User: The target is the bacterial flagellar protein FlaF: MKDDLPDLSVIEEQALVLSQAAIGLDQARAGKRDPHALTTALEANVEVWVAIRALVDDPATTLQPNICDNLRRLSVFVASTTFMHGLNIPDSTLNTLININLQISEGLLEGAKRRG
The starting nanobody, numbered sequentially, is: QLQLQESGPGLVKPSETLSLTCTVSGGSILDPLDDWGWIRQPPGKGLEWIGHIYYLGRTNYNPSLENRVTISVDTSKNQFSLKLSSVTAADTAVYYCARSRLDLRRLLIGSIDYRGQGTLVTVSS

This is the structural model for those sequences.
């Protein structure tokens, strides 16, 4: 898969991972909410956000403190809502998770363009 | 359309607790992107941020007031509330409830986009 793609910066890779998780959630929602597909999509999304939390908590981070705080807030939402609902997660909550990922992904790509 | 409305007593005695409620209609206070806040404007002075509450009841307060401030939510009524204890005449102000929203593309909280009409609270014997 990766072999045919152009090299990506770390920021562009994070944007891709966020959008891929959002696509998985949307496909599970639209695909009759098959329990296996939904479990896989929810777990993949939580893993993305655990990784984001680790990056913002890293003492070496160069992200501004208020951005780190807002990413932490979102990671708490992602983890807690996924844990609390499980497979009973409402479609409206799935749509919120999808939108969070897609909007952040777009913001990261816009930021990378301005620096590059 | 989102609307915010303050309610509560307009007169509070010194040393007592000021208590206000903001009723939210046209949207949910449970939205994870929203900060639900209180600001005030003493007569002839500028606006002062008091604090806000967001997802899972998390709060941030103005450090100058934090020992006296509690902001809480009642999700069943779609309301959030302010309690300010041990009031003095300096707490006389017009109090507003307000909503700010996290801009996901910038990862920054935006400016207040919805505000109530305000309610005057006078602290007087």
């Amino acid at each position: 898969m990766k072999d045919d793609l152009p090299d990506l910066s770390v920021i562009e890779e994070q944007a891709l991972v966020l959008s891929q998780a959002a696509i998985g959630l949307d496909q599970a929602r639209a695909g009759k909410r098959d329990p296996h597909a939904l479990t896989t999509a929810l777990e993949a999304n939580v893993e993305v956000w655990v990784a984001i939390r680790a990056l913002v908590d890293d003492p070496a981070t160069t992200l501004q403190p208020n951005i780190c705080d807002n990413l932490r807030r979102l990671s708490v939402f992602v983890a807690s809502t996924t844990f609390m609902h499980g497979l009973n997660i409402p479609d409206s909550t799935l749509n919120t998770l999808i939108n969070i990922n897609l909007q952040i992904s777009e913001g990261l790509l816009e930021g990378a363009k301005r620096r590059g | 359309q989102l609307q915010l409305q303050e309610s509560g007593p307009g007169l509070v005695k010194p040393s007592e607790t000021l208590s206000l409620t903001c009723t939210v209609s046209g949207g949910s206070i449970l939205d994870p992107l929203d900060d639900w806040g209180w600001i005030r404007q003493p007569p002839g002075k500028g606006l002062e941020w008091i604090g806000h509450i967001y997802y899972l009841g998390r709060t941030n307060y103005n450090p100058s007031l934090e020992n006296r401030v509690t902001i809480s939510v009642d999700t069943s009524k779609n309301q959030f509330s302010l309690k300010l204890s041990s009031v003095t005449a300096a707490d006389t102000a017009v109090y507003y409830c307000a909503r700010s929203r996290l801009d996901l593309r910038r990862l920054l909280i935006g400016s207040i986009d919805y505000r109530g009409q305000g309610t005057l609270v006078t602290v007087s014997s």

Reply: All structures and binding effects here are computed, not measured.

User: Binder D35 forms a salt bridge with target R73, while binder L107 contacts target I67, N70, L71 and I104. Is D35G/L107V predicted to attach better?

Reply: No, it is predicted to attach far less well, with no reliable pose. Losing the charge, shortening the leucine or both could be responsible.

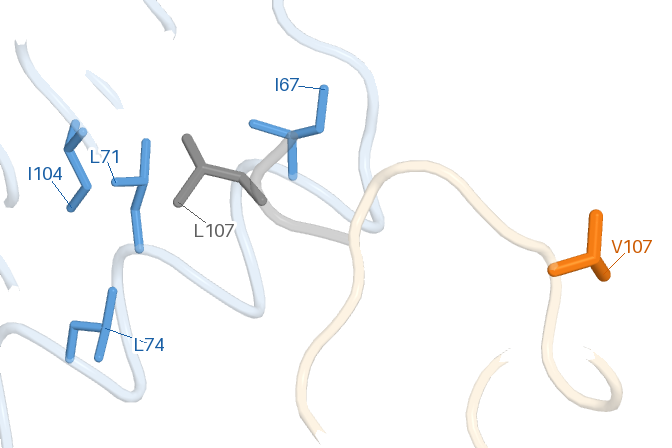
L107V overlaid on the earlier pose (old side chain gray, new orange), with target I67, L71 and I104 in blue. Dashes in these pictures mark polar contacts in a single prediction; the text goes by what most predictions agree on, which may be fewer bonds.

User: Binder Y54 rests against target R73, R105 pairs with target E106 and E110, and R106 grazes target I67. True or false: Y54K/R105L/R106N costs predicted binding.

Reply: True, predicted binding falls steeply, and no clear pose emerges. Lost salt bridges and a lysine near target R73 may both hurt.

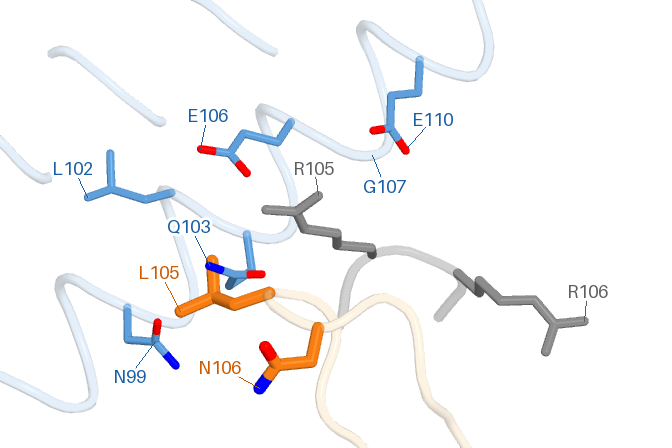
R105L/R106N overlaid on the earlier pose, with target Q103, E106 and E110.

User: Binder R58 touches target V76, L104 sits among target L74, I100, Q103 and I104, and I109 brushes target N70 and R73. Characterise R58H/L104H/I109P.

Reply: Strongly unfavourable: modelled binding suffers, and placement is uncertain. Histidine may suit that largely hydrophobic patch poorly, and proline may distort CDR3.

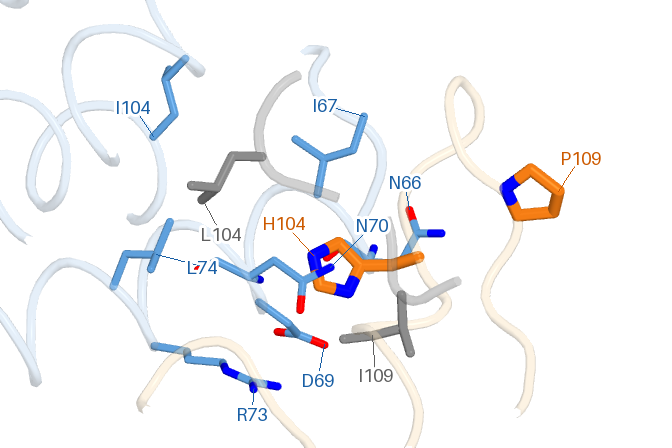
L104H/I109P overlaid on the earlier pose, with target N70, R73, L74 and I104.

User: Binder L102 lies against target N70 and L74. Does R58T/L102I/I109G affect binding?

Reply: It seems to: predicted binding weakens greatly. Binder I102 trades target L74 for R73, T58 has no stable contact, and L104 also loses target L74. Branching or glycine's flexibility may shift CDR3.

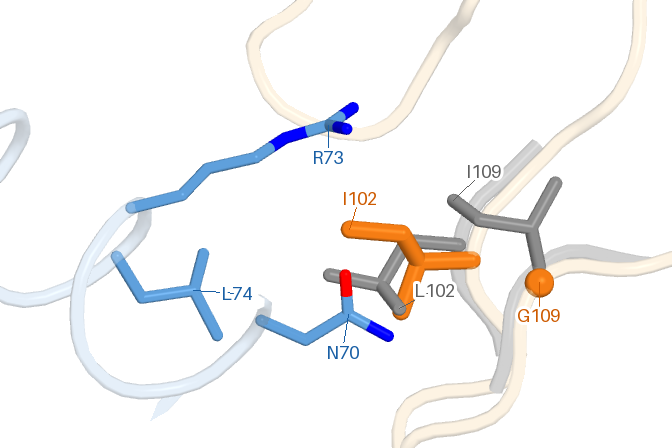
L102I/I109G with target N70, R73 and L74.

User: Binder R101, unlike the salt-bridging R105, has no consistent target contact. Does R101G/R105K gain or lose predicted affinity?

Reply: It loses much of its predicted affinity and has no dependable pose. Lysine keeps the charge, so its shorter reach or a loosened loop might be responsible.

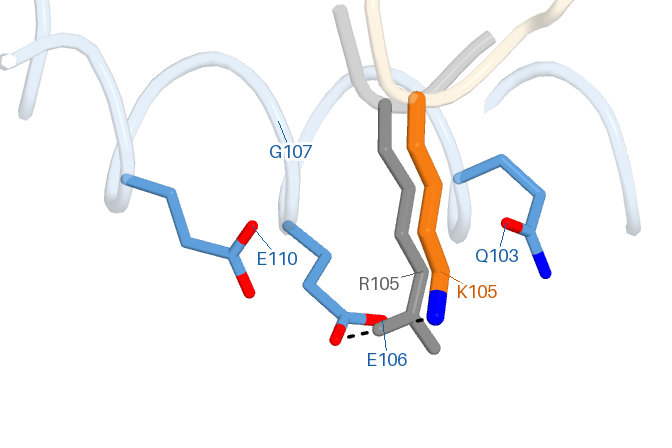
R105K with target Q103, E106 and E110.

User: Binder D34 only skims target R73, which Y54 also contacts. Is D34F/Y54D/L102E expected to bind less well than the running best?

Reply: Yes, it is predicted to bind far less well, without a settled pose. Placing a charge against the target's hydrophobic L74 is one plausible cost.

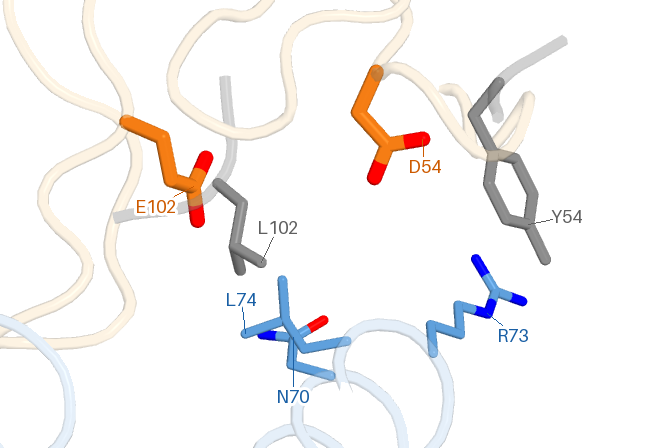
L102E/Y54D with target N70, R73 and L74.

User: Binder P32 touches target F77, and its backbone hydrogen-bonds to target R73. Is P32L/R106N predicted to attach better?

Reply: No, modelled attachment is far poorer, and the pose is unresolved. Proline's rigidity may hold CDR1 in shape, though neither substitution is isolated.

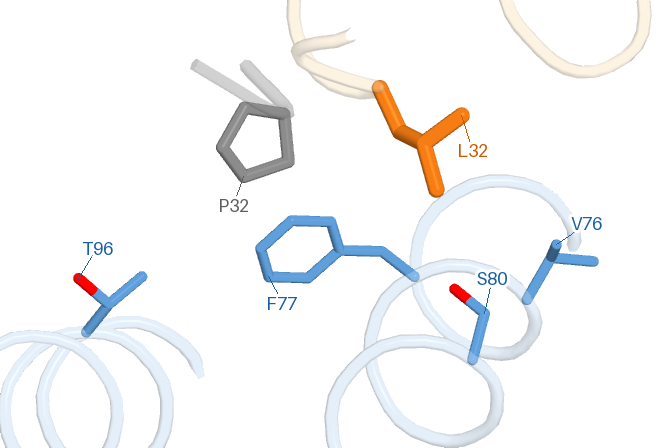
P32L with target V76, F77, S80 and T96.

User: Binder R58 contacts target V76, and I109 lightly touches target N70 and R73. True or false: R58M/I109V costs modelled binding.

Reply: False; it gains predicted binding and becomes the running best. Binder M58 makes no lasting contact and V109 remains peripheral, so the contacts don't explain the gain.

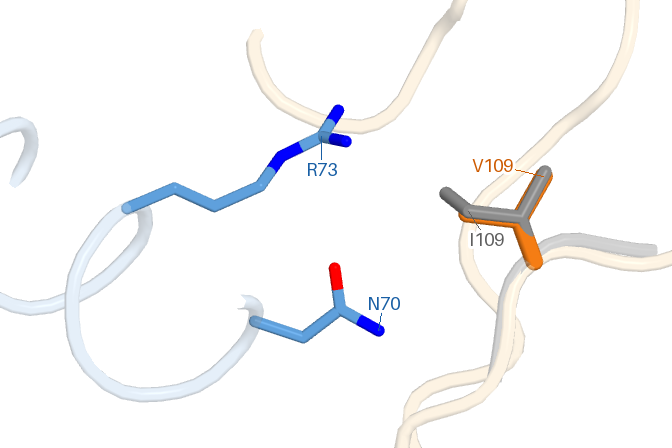
I109V with target N70 and R73.

User: Binder L33 brushes target R73 and L74, while Y55 meets target V76 and F77 and hydrogen-bonds to target S80. Characterise L33E/Y55L.

Reply: Very unfavourable: computed binding suffers, with no trustworthy pose. Leucine cannot replace tyrosine's hydrogen bond, and glutamate may fit poorly beside hydrophobic residues.

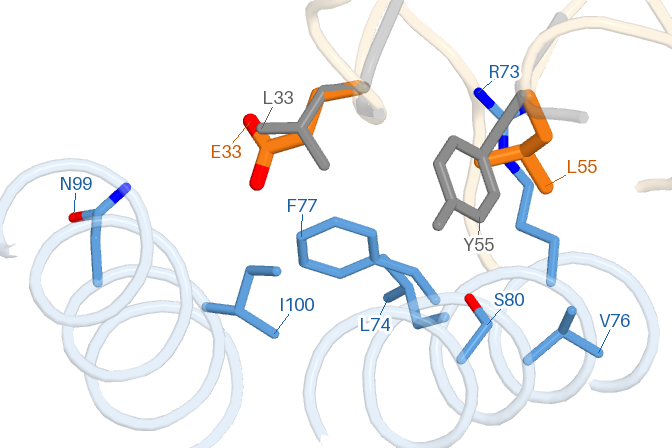
L33E/Y55L overlaid on the earlier pose, with target L74, F77 and S80.

User: Binder L33 remains peripheral, and R105 now contacts target Q103 and pairs with target E106. Does L33W/R105K affect binding?

Reply: Apparently: predicted binding weakens. Binder K105 keeps those contacts and W33 reaches target T96, but L104 loses target I104. The bulky tryptophan may displace CDR3.

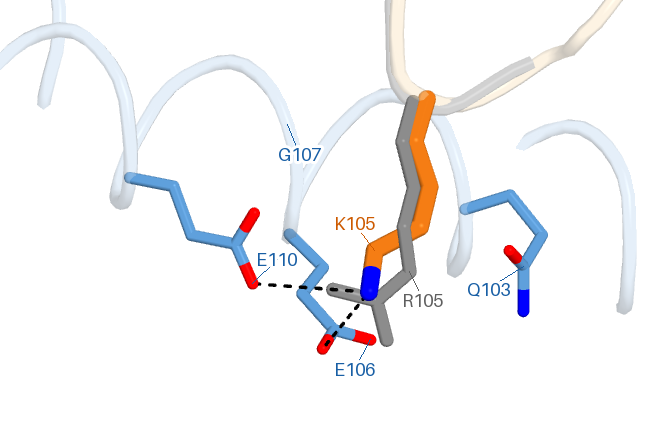
R105K with target Q103, E106 and E110.

User: Binder Y54 leans on target R73, and V109 grazes target N70 and R73. Does Y54D/V109G gain or lose computed affinity?

Reply: It loses predicted affinity heavily. Binder D54 gains a salt bridge to target R73, but Y55 loses target S80 and L104 loses target L74. That last loss also accompanies I109G, suggesting glycine unsettles CDR3.

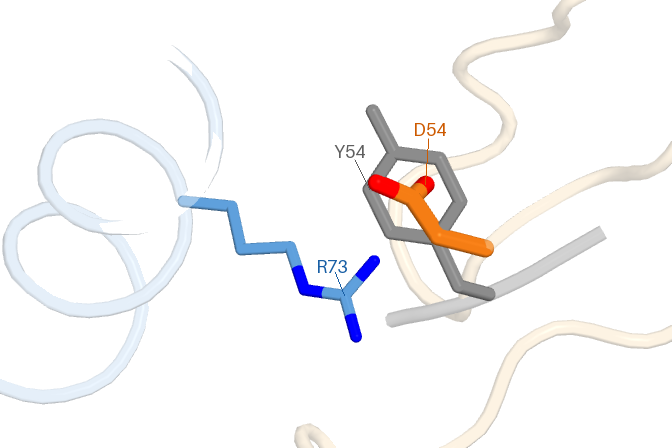
Y54D with target R73.

User: Binder P32 and Y54 contact target R73, while L108 skims target N66, I67 and N70. Is P32L/Y54F/L108R expected to bind less well than the running best?

Reply: Yes, it is expected to bind less well. Binder L32 adds packing against target R73 and L74, F54 keeps its contact, and R108 hydrogen-bonds to target Q64. However, binder L104 loses target I104, which may outweigh those additions.

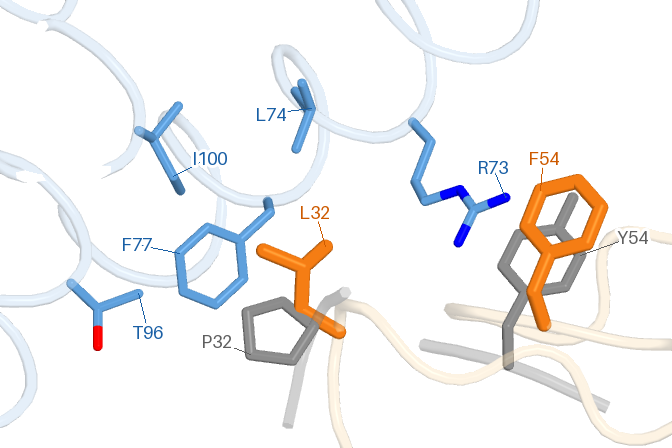
P32L/Y54F with target R73, L74 and F77.

User: Binder I29 has no stable target contact, and L108 only faint ones. Is I29V/L108Q predicted to attach better?

Reply: Yes, it is predicted to attach better and becomes the running best. Both positions' contacts are essentially unchanged, leaving the reason unclear.

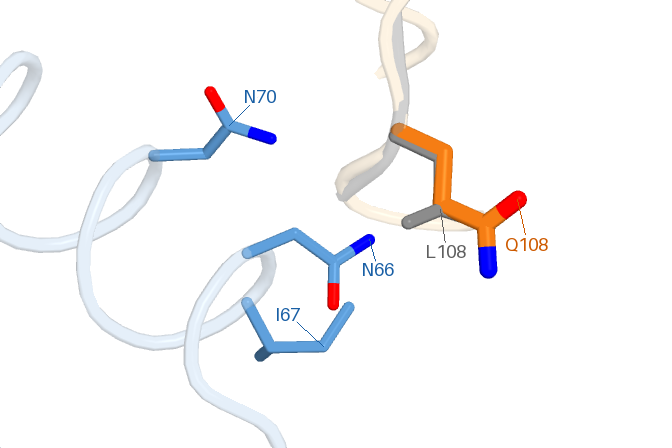
L108Q with target N66, I67 and N70.

User: Binder Y54 still meets target R73, and R105 now bonds with target Q103, E106 and E110. True or false: Y54N/R105L costs predicted binding.

Reply: True, modelled binding drops. Binder N54 only grazes target R73, while L105 keeps packing against target Q103 and E106. The missing salt bridges probably contribute.

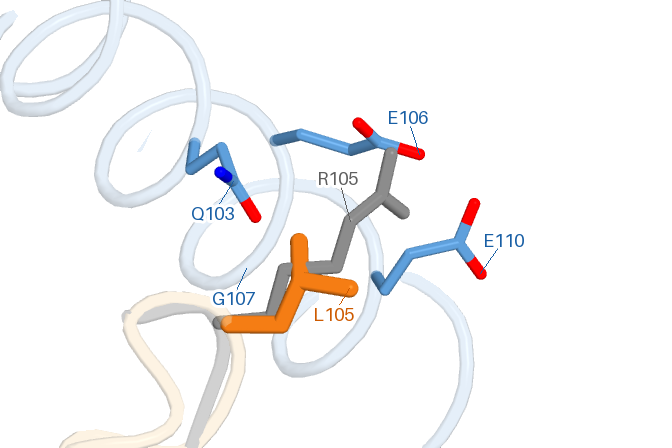
R105L with target Q103, E106 and E110.

User: Binder L33 and D34 lightly touch target R73, which Y54 contacts more fully. Characterise L33F/D34Y/Y54N.

Reply: Favourable: predicted binding improves, making this the running best. Binder F33 nestles among target L74, F77, T96 and I100. Binder Y34's backbone hydrogen-bonds to target R73, which N54 also contacts. Phenylalanine plausibly fills a hydrophobic patch, though its contribution isn't isolated.

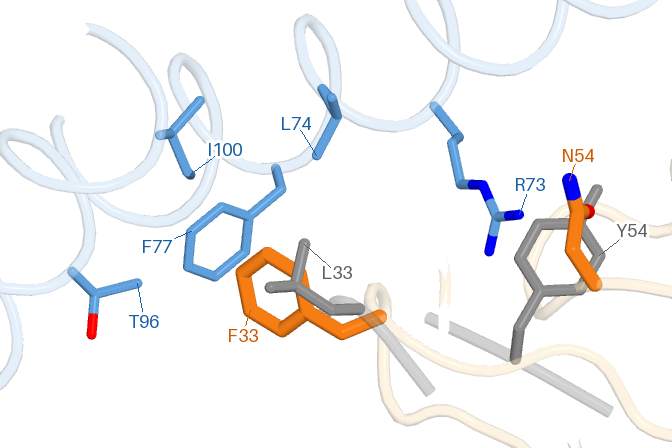
L33F/Y54N with target R73, L74, F77, T96 and I100.

User: Binder Y55 now hydrogen-bonds to the backbone of target R73 and F77, both also contacted by binder P32. Does P32L/Y55E affect binding?

Reply: It seems to: computed binding weakens sharply. Binder E55 forms a salt bridge with target R73, but both positions lose their hydrogen bonds, and F33 loses target T96. The charge pair apparently cannot compensate.

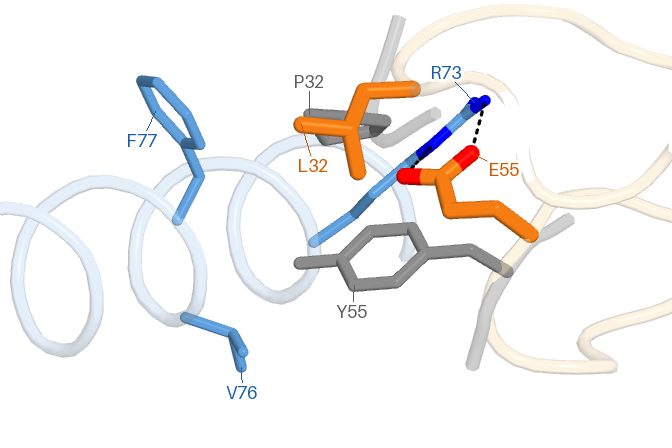
P32L/Y55E with target R73, V76 and F77.

User: Binder L30 and N60 lack persistent target contacts, and R106 sits near the like-charged target R114. Does L30G/N60Y/R106S gain or lose modelled affinity?

Reply: Neither; predicted affinity is about unchanged, so the running best stays. Binder Y60 touches target N66 and hydrogen-bonds to target D69, and S106 removes the like-charge pairing. Glycine's flexibility might offset any benefit.

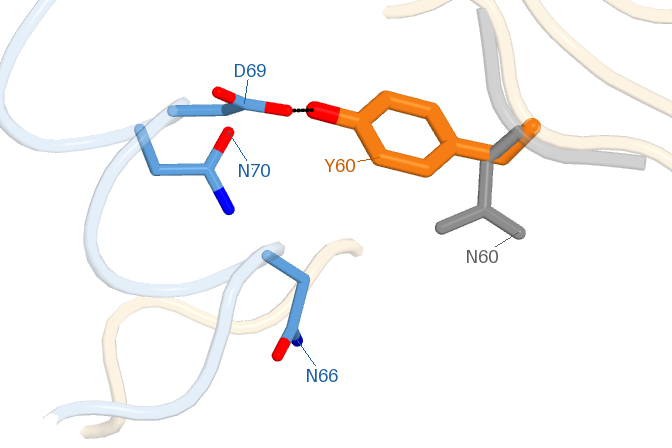
N60Y with target N66, D69 and N70.

User: Binder D35 still pairs with target R73, and Q108 brushes target N66, I67 and N70. Is D35T/Q108I expected to bind less well than the running best?

Reply: Yes, its predicted binding is far poorer, with no convincing pose. As with D35G/L107V, the removed salt bridge is a likely cause.

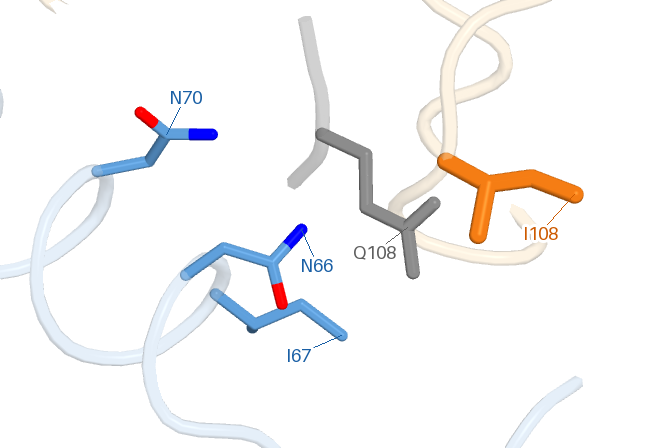
Q108I with target N66, I67 and N70.

User: Which design is best overall?

Reply: The one carrying I29V/L33F/D34Y/Y54N/R58M/L108Q/I109V, predicted to bind far better than the start, with a confidently modelled interface: QLQLQESGPGLVKPSETLSLTCTVSGGSVLDPFYDWGWIRQPPGKGLEWIGHINYLGMTNYNPSLENRVTISVDTSKNQFSLKLSSVTAADTAVYYCARSRLDLRRLQVGSIDYRGQGTLVTVSS

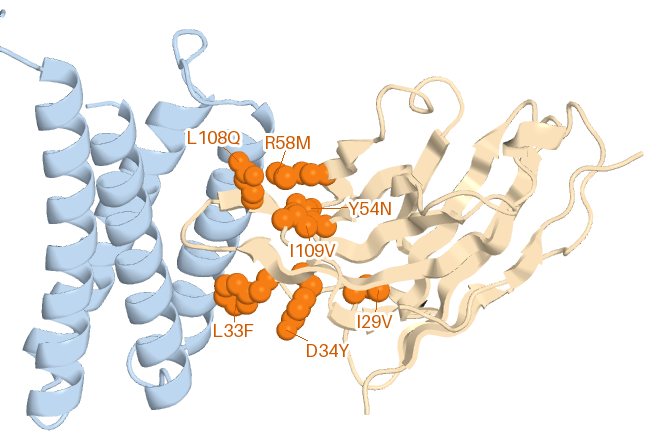
The final complex, with the target pale blue, the binder pale orange and substituted side chains as orange spheres.

User: What does FlaF want from a binder?

Reply: The predictions favour surrounding target R73 with an acidic side chain at binder D35 and hydrogen bonds from binder Y55 and the backbones of P32 and Y34. They favour hydrophobic binder residues F33, L102, L104 and L107 across the helical face formed by target I67, L71, L74, F77, I100 and I104. They also favour the long, positive binder R105 reaching target E106 and E110.

They disfavour replacing binder P32, D35, Y55 or R105, disturbing those three leucines, or putting glycine or proline at binder position 109. Extra salt bridges or hydrogen bonds don't guarantee a predicted gain. Because every variant combines substitutions, each position's role remains an inference.